# Antibody mutations against a bacterial N-acetylmuramoyl-L-alanine amidase domain-containing protein

Target sequence: MRKINKIIVHCSDSDIEAHQDISVIDYWHRERGFAMVGYHYFITWDGTIQKGRDLERVGAHCVGQNADSIGICLGGRHKFTKVQFTTLKALLFDLITRFNLRTTDVYPHNHFDKNKTCPNFDLDKI

Starting Fv, numbered sequentially along each chain: VH: QVQLQQPGAELVKPGASVKVSCKASGYDSTFVYIYWVKQRPGQGLEWIGRIFLDDGDTNYNQKFKGKATLTVDKSSSTAYMQLSSLTSEDSAVYYCAIRNGLLGRYKYYWGQGTSVTVSS VL: DIVMTQSQKFMSTSVGDRVSVTCKASQNIFSPLAWYQQKPGQSPKALIYSANNRFSGVPDRFTGSGSGTDFTLTISNVQSEDLAEYFCQQYYSDQRTFGAGTKLELK

In silico complex, binder last:
């Protein structure tokens, strides 16, 4: 198992219903030259968790941070649901426990990329 | 089993309004969209808009803004489409359709359609 | 708006044949494309979603393929009950659009 030091939270930057599907994200990422979707998890508007890359695999979701992180993406840009946040919190609790992390090891994407607003919600207020 | 109930026909006069119902049952997701589609002979299928059953969030085909208004009664699981200022161009069969859920095992079903006839 | 073009309005075939209905998008829509069947006097029935996934209860002889701008619905071993009109629809954008339809006729 590769060492996991942090979790990075993203959004898909789309409020289109059809884009609430990791298979669409996978097509987008493959067209950009990735082998597959760069996230480890995708959370749809209805709170369903879709698996992306296996946790043993290094992600492709945050330049410079992929080697020791887990990438979680929520479907949305400005529209997010209460159930998405409930699911995210449950998933974060599970991963924090499993990898012996602290809640301070969870970051929004824009922590590492100051030119972005991703994930377009405040992690501290959900 | 997912089912949609629509009235079979509506006869209306030019300039009036009509409200078409679409009662949904048998869906098993909290994430349900109702879509509306117009069909006239020679025009094929035209998407009118969609409404989220839970909170009434709508998205419209730009061509139907001002013509169609979508609403929902969550307690009865019934969506409504109101057509205003009716003309002969509005005479068509109007379908509702349901998408139950967002993932690959979702169910997708069309109602039987409501024939709207605009006649003086 | 994304224009969906079905270049064949009519296609004639025989029972047992293989037929392909084509649909071209005016821009890249990736994979959110659906196929519908409409028999005379009936409402549309959904066949395919995400370009190549059959809905539950759709016979295996219906196959969707393609991505990007070029999409195909293939019907192998055509049956008499397949006499219908076939429509593609993109749902990649919020301004969803249909093709004009292809009417399959049996000889």
């Amino acid at each position: 198992m590769r060492k996991i030091n942090k979790i990075i939270v993203h959004c898909s930057d789309s409020d289109i219903e059809a884009h609430q599907d990791i298979s669409v994200i996978d097509y987008w990422h493959r067209e950009r030259g990735f082998a597959m979707v760069g996230y480890h998890y995708f959370i749809t508007w209805d709170g369903t968790i879709q698996k992306g890359r296996d946790l043993e695999r290094v992600g492709a979701h945050c330049v410079g941070q992929n080697a020791d992180s887990i990438g979680i993406c929520l479907g949305g840009r400005h529209k997010f649901t209460k159930v998405q946040f409930t699911t995210l919190k449950a998933l974060l609790f599970d991963l924090i426990t499993r990898f012996n992390l602290r809640t301070t090891d969870v970051y929004p994407h824009n922590h590492f990329d100051k030119n972005k607003t991703c994930p377009n919600f405040d992690l501290d207020k959900i | 089993q997912v089912q949609l109930q629509q009235p079979g026909a509506e006869l209306v006069k030019p300039g009036a309004s009509v409200k078409v119902s679409c009662k949904a049952s048998g869906y098993d997701s909290t994430f349900v969209y109702i879509y509306w589609v117009k069909q006239r002979p020679g025009q094929g299928l035209e998407w009118i808009g969609r409404i989220f059953l839970d909170d009434g969030d709508t998205n419209y085909n730009q061509k139907f803004k001002g013509k169609a208004t979508l609403t929902v009664d969550k307690s009865s699981s019934t969506a409504y489409m109101q057509l205003s200022s009716l003309t002969s161009e509005d005479s068509a069969v109007y379908y509702c359709a349901i998408r139950n859920g967002l993932l690959g095992r979702y169910k997708y079903y069309w109602g039987q359609g409501t024939s709207v006839t605009v006649s003086s | 708006d994304i224009v969906m073009t079905q270049s064949q309005k009519f296609m004639s075939t025989s029972v047992g044949d293989r037929v392909s209905v084509t649909c071209k998008a005016s821009q890249n829509i990736f994979s959110p494309l659906a196929w519908y069947q409409q028999k005379p006097g009936q409402s549309p029935k959904a066949l395919i979603y995400s370009a190549n996934n059959r809905f539950s209860g759709v016979p295996d002889r219906f196959t969707g393929s393609g991505s990007g701008t070029d999409f195909t619905l293939t019907i192998s071993n055509v049956q008499s009950e397949d006499l219908a009109e076939y429509f593609c629809q993109q749902y990649y954008s919020d301004q969803r659009t249909f093709g004009a339809g292809t009417k399959l006729e049996l000889k």

All structures and binding effects here are computed, not measured, and may be mistaken.

## Round 1: lysine in place of VH Tyr33, isoleucine in place of VH Leu102, valine in place of VL Tyr92, glutamate in place of VL Asp94

Problem: VH Tyr33 touches target Glu17, VH Leu102 target Glu17, Gln20 and Asp46, and VL Asp94 target Ile16. VL Tyr92 packs against and hydrogen-bonds to target His19 and Trp28. What happens?

Solution: Predicted binding is reduced, and the start remains the running best. No reliable pose emerges, though valine probably cannot cover tyrosine's aromatic partners.

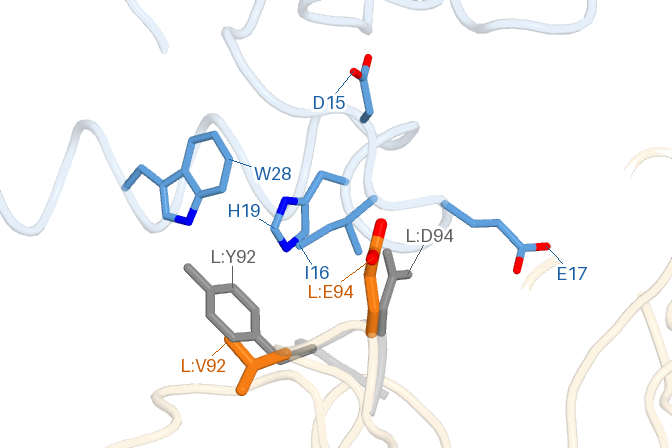
VL Val92 and Glu94 overlaid on the earlier pose near target Ile16, His19 and Trp28, with old side chains gray, new ones orange and target residues blue. In every panel, a dashed line is a polar contact in that particular model; a bond that most other predictions lack is treated as absent in the text.

## Round 2: valine in place of VL Pro32, phenylalanine in place of VL Tyr92

Problem: VL Pro32 rests on target Ala18 and Val24, and VL Tyr92 engages target His19 and Trp28. How does this pair fare?

Solution: It is a poorer predicted binder and is dropped. Its placement is uncertain; losing proline's rigidity or tyrosine's hydroxyl could be responsible.

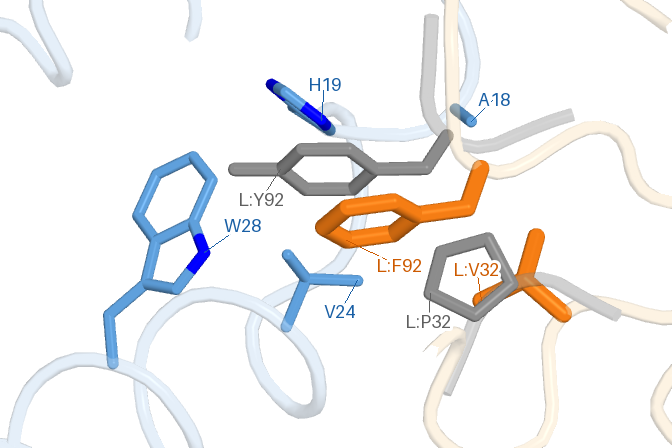
VL Val32 and Phe92 with target Ala18, His19, Val24 and Trp28.

## Round 3: isoleucine in place of VH Tyr33, aspartate in place of VH Gly56

Problem: VH Tyr33 leans on target Glu17, while VH Gly56 has no lasting contact. What follows?

Solution: Predicted affinity is much higher, making this the running best. VH Ile33 still touches Glu17 and VH Asp56 stays free. VH Tyr35 adds packing on Glu17 and VH Phe52 on target Trp45 and Lys79, while VL Asn28 loses a hydrogen bond to target Glu31. The smaller isoleucine may let its neighbours approach, but neither mutation is tested alone.

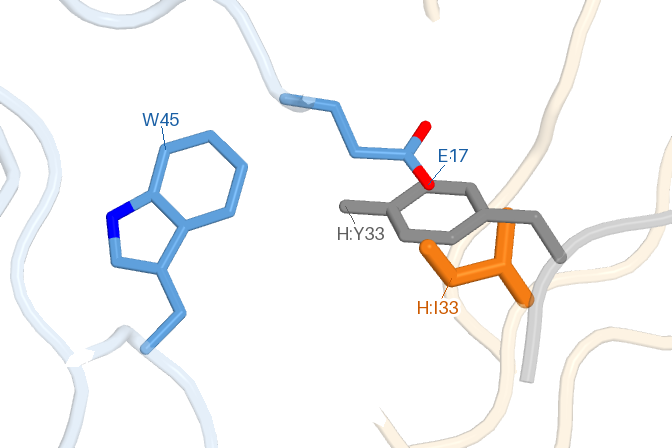
VH Ile33 with target Glu17 and Trp45.

## Round 4: serine in place of VH Leu102, phenylalanine in place of VL Ser31 and Tyr92, tyrosine in place of VL Arg96

Problem: VH Leu102 contacts target Asp46, VL Ser31 target Tyr27, and VL Tyr92 target His19 and Trp28. VL Arg96 salt-bridges target Glu17. What changes?

Solution: The variant is less likely to bind, by the model, and is discarded. VH Ser102 only grazes the target, VL Phe31 moves to target Ser23 and Val24, and VL Phe92 loses Trp28. VL Tyr96 hydrogen-bonds to Glu17, probably a weak substitute for paired charges.

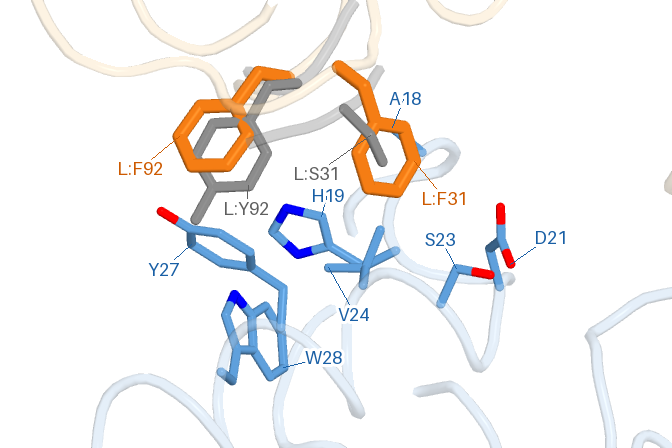
VL Phe31 and Phe92 near target His19, Ser23, Val24 and Trp28.

## Round 5: arginine in place of VH Tyr35, valine in place of VH Leu102, methionine in place of VL Phe30, tyrosine in place of VL Arg96

Problem: VH Tyr35 and VL Arg96 hold target Glu17, VH Leu102 meets target Asp46, and VL Phe30 covers target Tyr27, Trp28 and Glu31. What results?

Solution: Predicted binding is sharply reduced, so nothing carries forward. The pose shifts: VH Arg35 hardly reaches Glu17, VL Tyr96 hydrogen-bonds to it, and VL Met30 keeps only Tyr27. Positive charge near Glu17 apparently needs suitable geometry too.

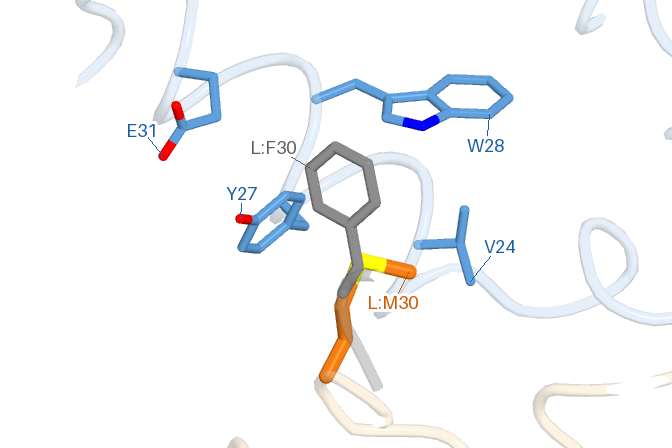
VL Met30 with target Val24, Tyr27, Trp28 and Glu31.

## Round 6: threonine in place of VH Ile33, proline in place of VH Leu102, asparagine in place of VL Pro32, arginine in place of VL Tyr91

Problem: VH Ile33 touches target Glu17, and VH Leu102's backbone hydrogen-bonds to target Asp46. VL Pro32 and Tyr91 flank target Ala18. What is the effect?

Solution: Predicted affinity is far lower, and the running best stands. The model finds no dependable pose. Polar side chains may suit the nonpolar Ala18 poorly.

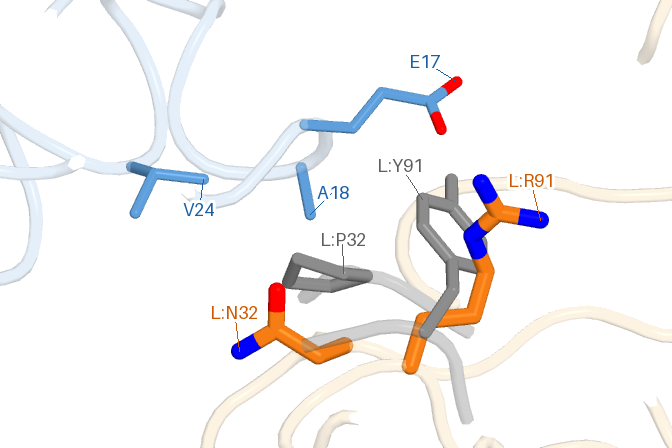
VL Asn32 and Arg91 overlaid on the earlier pose beside target Glu17, Ala18 and Val24.

## Round 7: glutamine in place of VH Tyr35, alanine in place of VL Pro32, threonine in place of VL Tyr91 and Arg96

Problem: VH Tyr35 and VL Arg96 grip target Glu17, while VL Pro32 and Tyr91 pack against target Ala18. How do smaller residues fare?

Solution: This much poorer predicted binder is set aside. VH Gln35 and VL Thr96 lose Glu17, and VL Ala32 and Thr91 merely brush Ala18. They seem too short to span the gap.

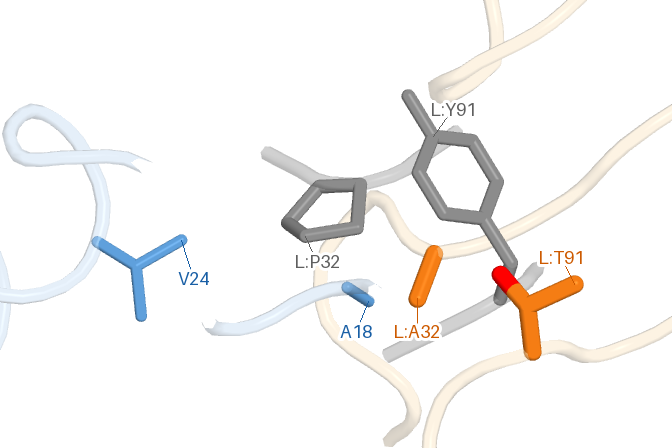
VL Ala32 and Thr91 with target Ala18 and Val24.

## Round 8: aspartate in place of VH Phe52, proline in place of VH Leu102, serine in place of VL Asn52, leucine in place of VL Tyr92

Problem: VH Phe52 lies against target Trp45 and Lys79, VH Leu102 against target Asp46, and VL Tyr92 against target His19 and Trp28. VL Asn52 has no steady partner. What happens?

Solution: Predicted binding is greatly reduced, and the mutations are dropped. No trustworthy pose appears. Removing two rings that face target tryptophans is a plausible cause.

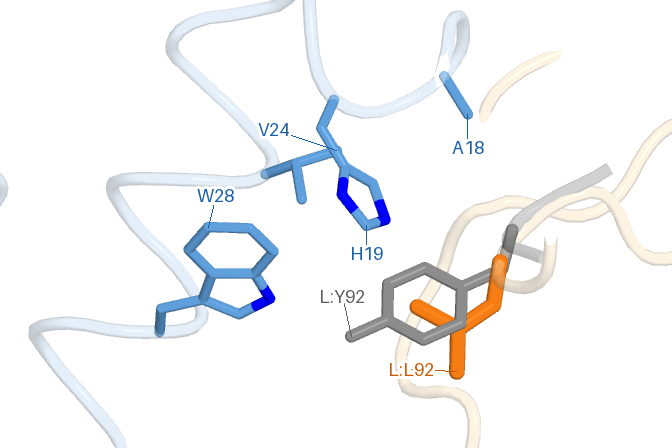
VL Leu92 overlaid on the earlier pose near target Ala18, His19, Val24 and Trp28.

## Round 9: arginine in place of VH Gly101, proline in place of VL Ser31

Problem: VH Gly101 skims target Asp46, and VL Ser31 touches target Tyr27. What follows?

Solution: Predicted binding is essentially unchanged, and the running best stays. VH Arg101 hydrogen-bonds to target Thr48 and VL Pro31 keeps Tyr27. However, VL Phe30's packing and VL Tyr92's hydrogen bond with target Trp28 disappear, so gains and losses may cancel.

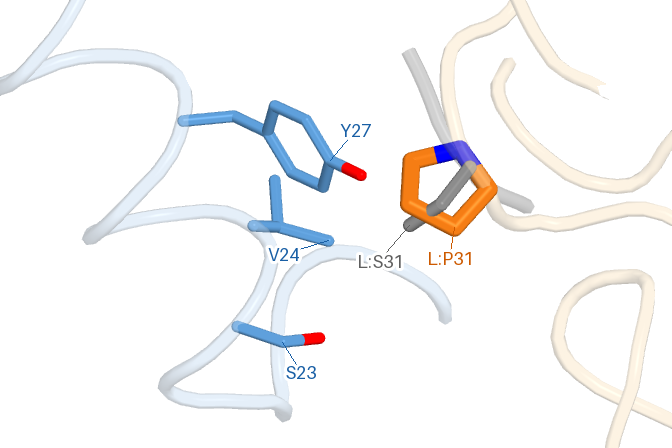
VL Pro31 with target Ser23, Val24 and Tyr27.

## Round 10: proline in place of VH Phe52 and Leu102, phenylalanine in place of VL Ser31, asparagine in place of VL Asp94

Problem: VH Phe52 contacts target Trp45 and Lys79, and VH Leu102 target Asp46. VL Ser31 meets target Tyr27, and VL Asp94 grazes target Ile16. What results?

Solution: By the model, the variant is far less likely to bind, and it is discarded. Its pose is unresolved. Prolines restrict the backbone and lack its amide hydrogen, which may disturb both VH loops.

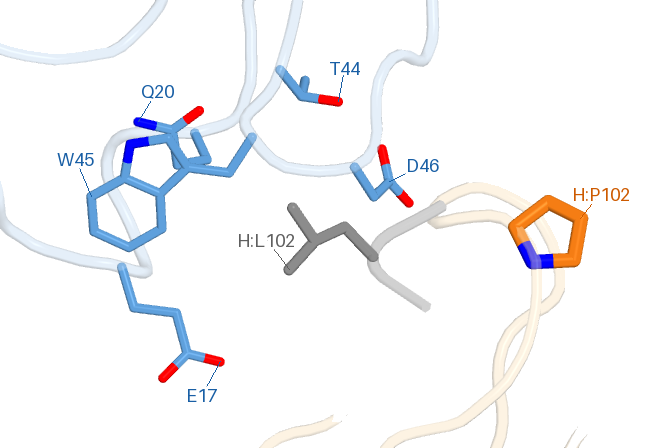
VH Pro102 overlaid on the earlier pose near target Glu17, Gln20, Trp45 and Asp46.

## Round 11: arginine in place of VH Ile33, valine in place of VH Leu102, leucine in place of VL Phe30, phenylalanine in place of VL Tyr92

Problem: VH Ile33 touches target Glu17, and VH Leu102 target Asp46. VL Phe30 and Tyr92 share target Trp28. How does the design respond?

Solution: Predicted affinity is much lower, leaving the running best intact. In a shifted pose, VH Arg33 salt-bridges Glu17 and Asp46, but VH Val102 disengages and VL Leu30 and Phe92 both miss Trp28. The new charge pairs apparently cannot repay the lost packing.

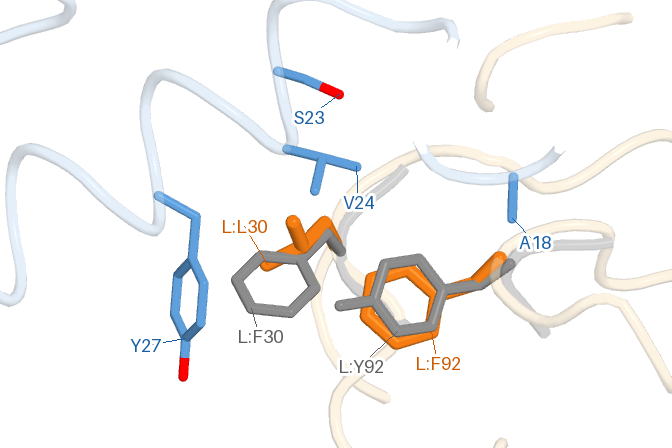
VL Leu30 and Phe92 near target Ala18, Val24 and Tyr27, with the old binder overlaid on the new pose.

## Round 12: valine in place of VH Ile33, glycine in place of VH Asp55 and VL Tyr92, isoleucine in place of VH Leu102

Problem: VH Ile33 meets target Glu17, VH Leu102 target Asp46, and VL Tyr92 target His19 and Trp28. VH Asp55 salt-bridges target Lys79. What changes?

Solution: A far poorer predicted binder results and is dropped. The model cannot place it reliably. The glycines remove a charge and a ring, probably weakening two separate patches.

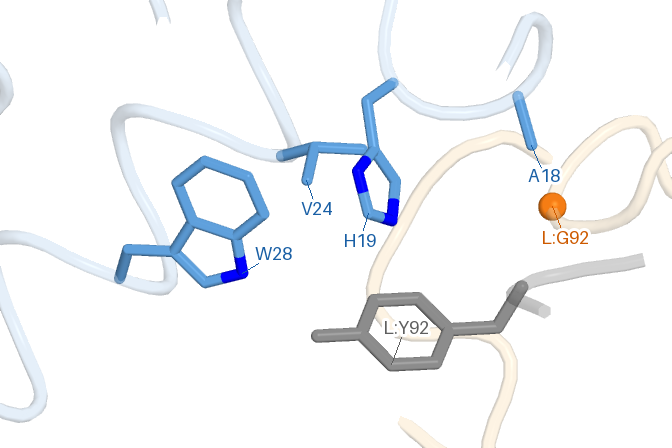
VL Gly92 with target Ala18, His19, Val24 and Trp28.

## Round 13: tyrosine in place of VH Phe31, valine in place of VH Asn100, phenylalanine in place of VH Tyr106, valine in place of VL Ile29

Problem: VH Phe31 packs against target Trp45 and Asp46; the other three make no steady contact. What is the effect?

Solution: Predicted binding is improved, and this becomes the running best. VH Tyr31 keeps both partners. VH Leu102 gains target Val83, and VH Leu103 touches target Gly47 and bonds backbone to backbone with Asp46, while VH Arg99 releases target Glu17. CDR-H3 may have settled differently, though no single mutation can be credited.

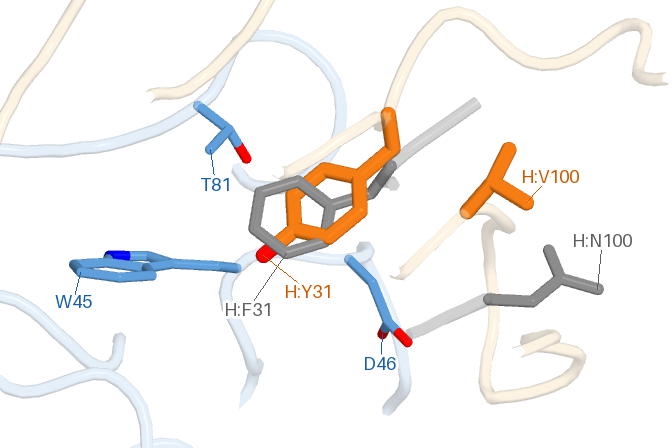
VH Tyr31 and Val100 with target Trp45, Asp46 and Thr81.

## Round 14: lysine in place of VH Tyr35, arginine in place of VL Ser31, valine in place of VL Pro32, phenylalanine in place of VL Tyr92

Problem: VH Tyr35 hydrogen-bonds to target Glu17, and VL Tyr92 to target His19 and Trp28. VL Pro32 rests on target Ala18 and Val24, and VL Ser31 brushes the Val24 helix. What happens?

Solution: Predicted affinity is far lower, so the running best holds. No convincing pose forms, leaving the cause unclear, though round 2's VL pair recurs here.

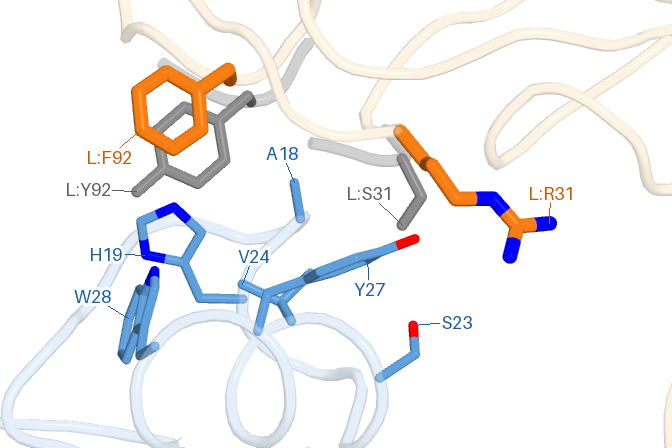
VL Arg31 and Phe92 overlaid on the earlier pose near target His19, Val24, Tyr27 and Trp28.

## Round 15: tyrosine in place of VH Gly104, asparagine in place of VL Phe30

Problem: VH Gly104's backbone hydrogen-bonds to target Asp46 and Thr48, and VL Phe30 covers target Tyr27, Trp28 and Glu31. What follows?

Solution: Predicted binding is strongly reduced, and neither mutation is kept. VH Tyr104 touches target Ile49 instead, round 13's new CDR-H3 contacts vanish, and VL Asn30 loses Trp28 and Glu31. The loop may need glycine's compactness, and the helix an aromatic partner.

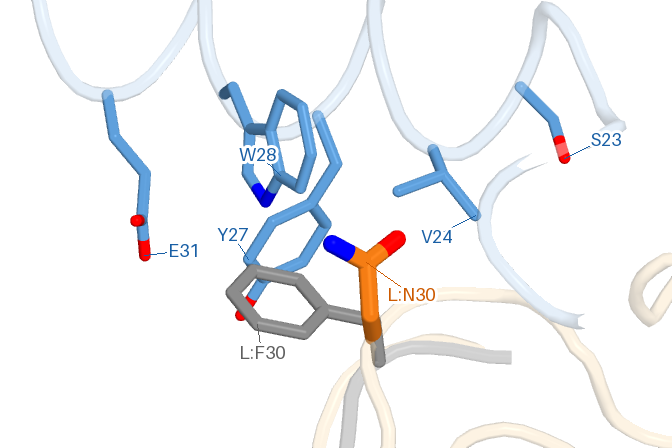
VL Asn30 near target Val24, Tyr27, Trp28 and Glu31.

## What this target wants

The best design combines rounds 3 and 13, and its predicted affinity is far higher than the start's.

Final Fv: VH: QVQLQQPGAELVKPGASVKVSCKASGYDSTYVIIYWVKQRPGQGLEWIGRIFLDDDDTNYNQKFKGKATLTVDKSSSTAYMQLSSLTSEDSAVYYCAIRVGLLGRFKYYWGQGTSVTVSS VL: DIVMTQSQKFMSTSVGDRVSVTCKASQNVFSPLAWYQQKPGQSPKALIYSANNRFSGVPDRFTGSGSGTDFTLTISNVQSEDLAEYFCQQYYSDQRTFGAGTKLELK

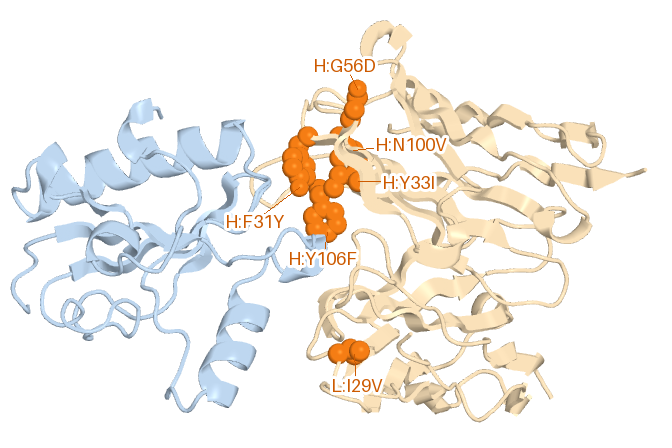
The final complex, target pale blue and binder pale orange, with mutated side chains as orange spheres.

The predictions favor VH Tyr35 and positively charged VL Arg96 at target Glu17, with compact, nonpolar VH Ile33 nearby. They favor aromatic VL Phe30 and Tyr92 around target His19, Tyr27 and Trp28, and close packing by VL Pro32 and Tyr91 on target Ala18. Target Trp45 suits the rings of VH Tyr31 and Phe52, and target Lys79 the acidic VH Asp55. VH Arg99 pairs with target Asp46, while VH Leu102, Leu103 and Gly104 supply packing and backbone hydrogen bonds nearby.

The predictions discourage stripping those rings, shortening Glu17's partners, or adding charge at the expense of packing. Every variant replacing VL Tyr92 or VH Leu102 is a poorer predicted binder, although each also carries other mutations.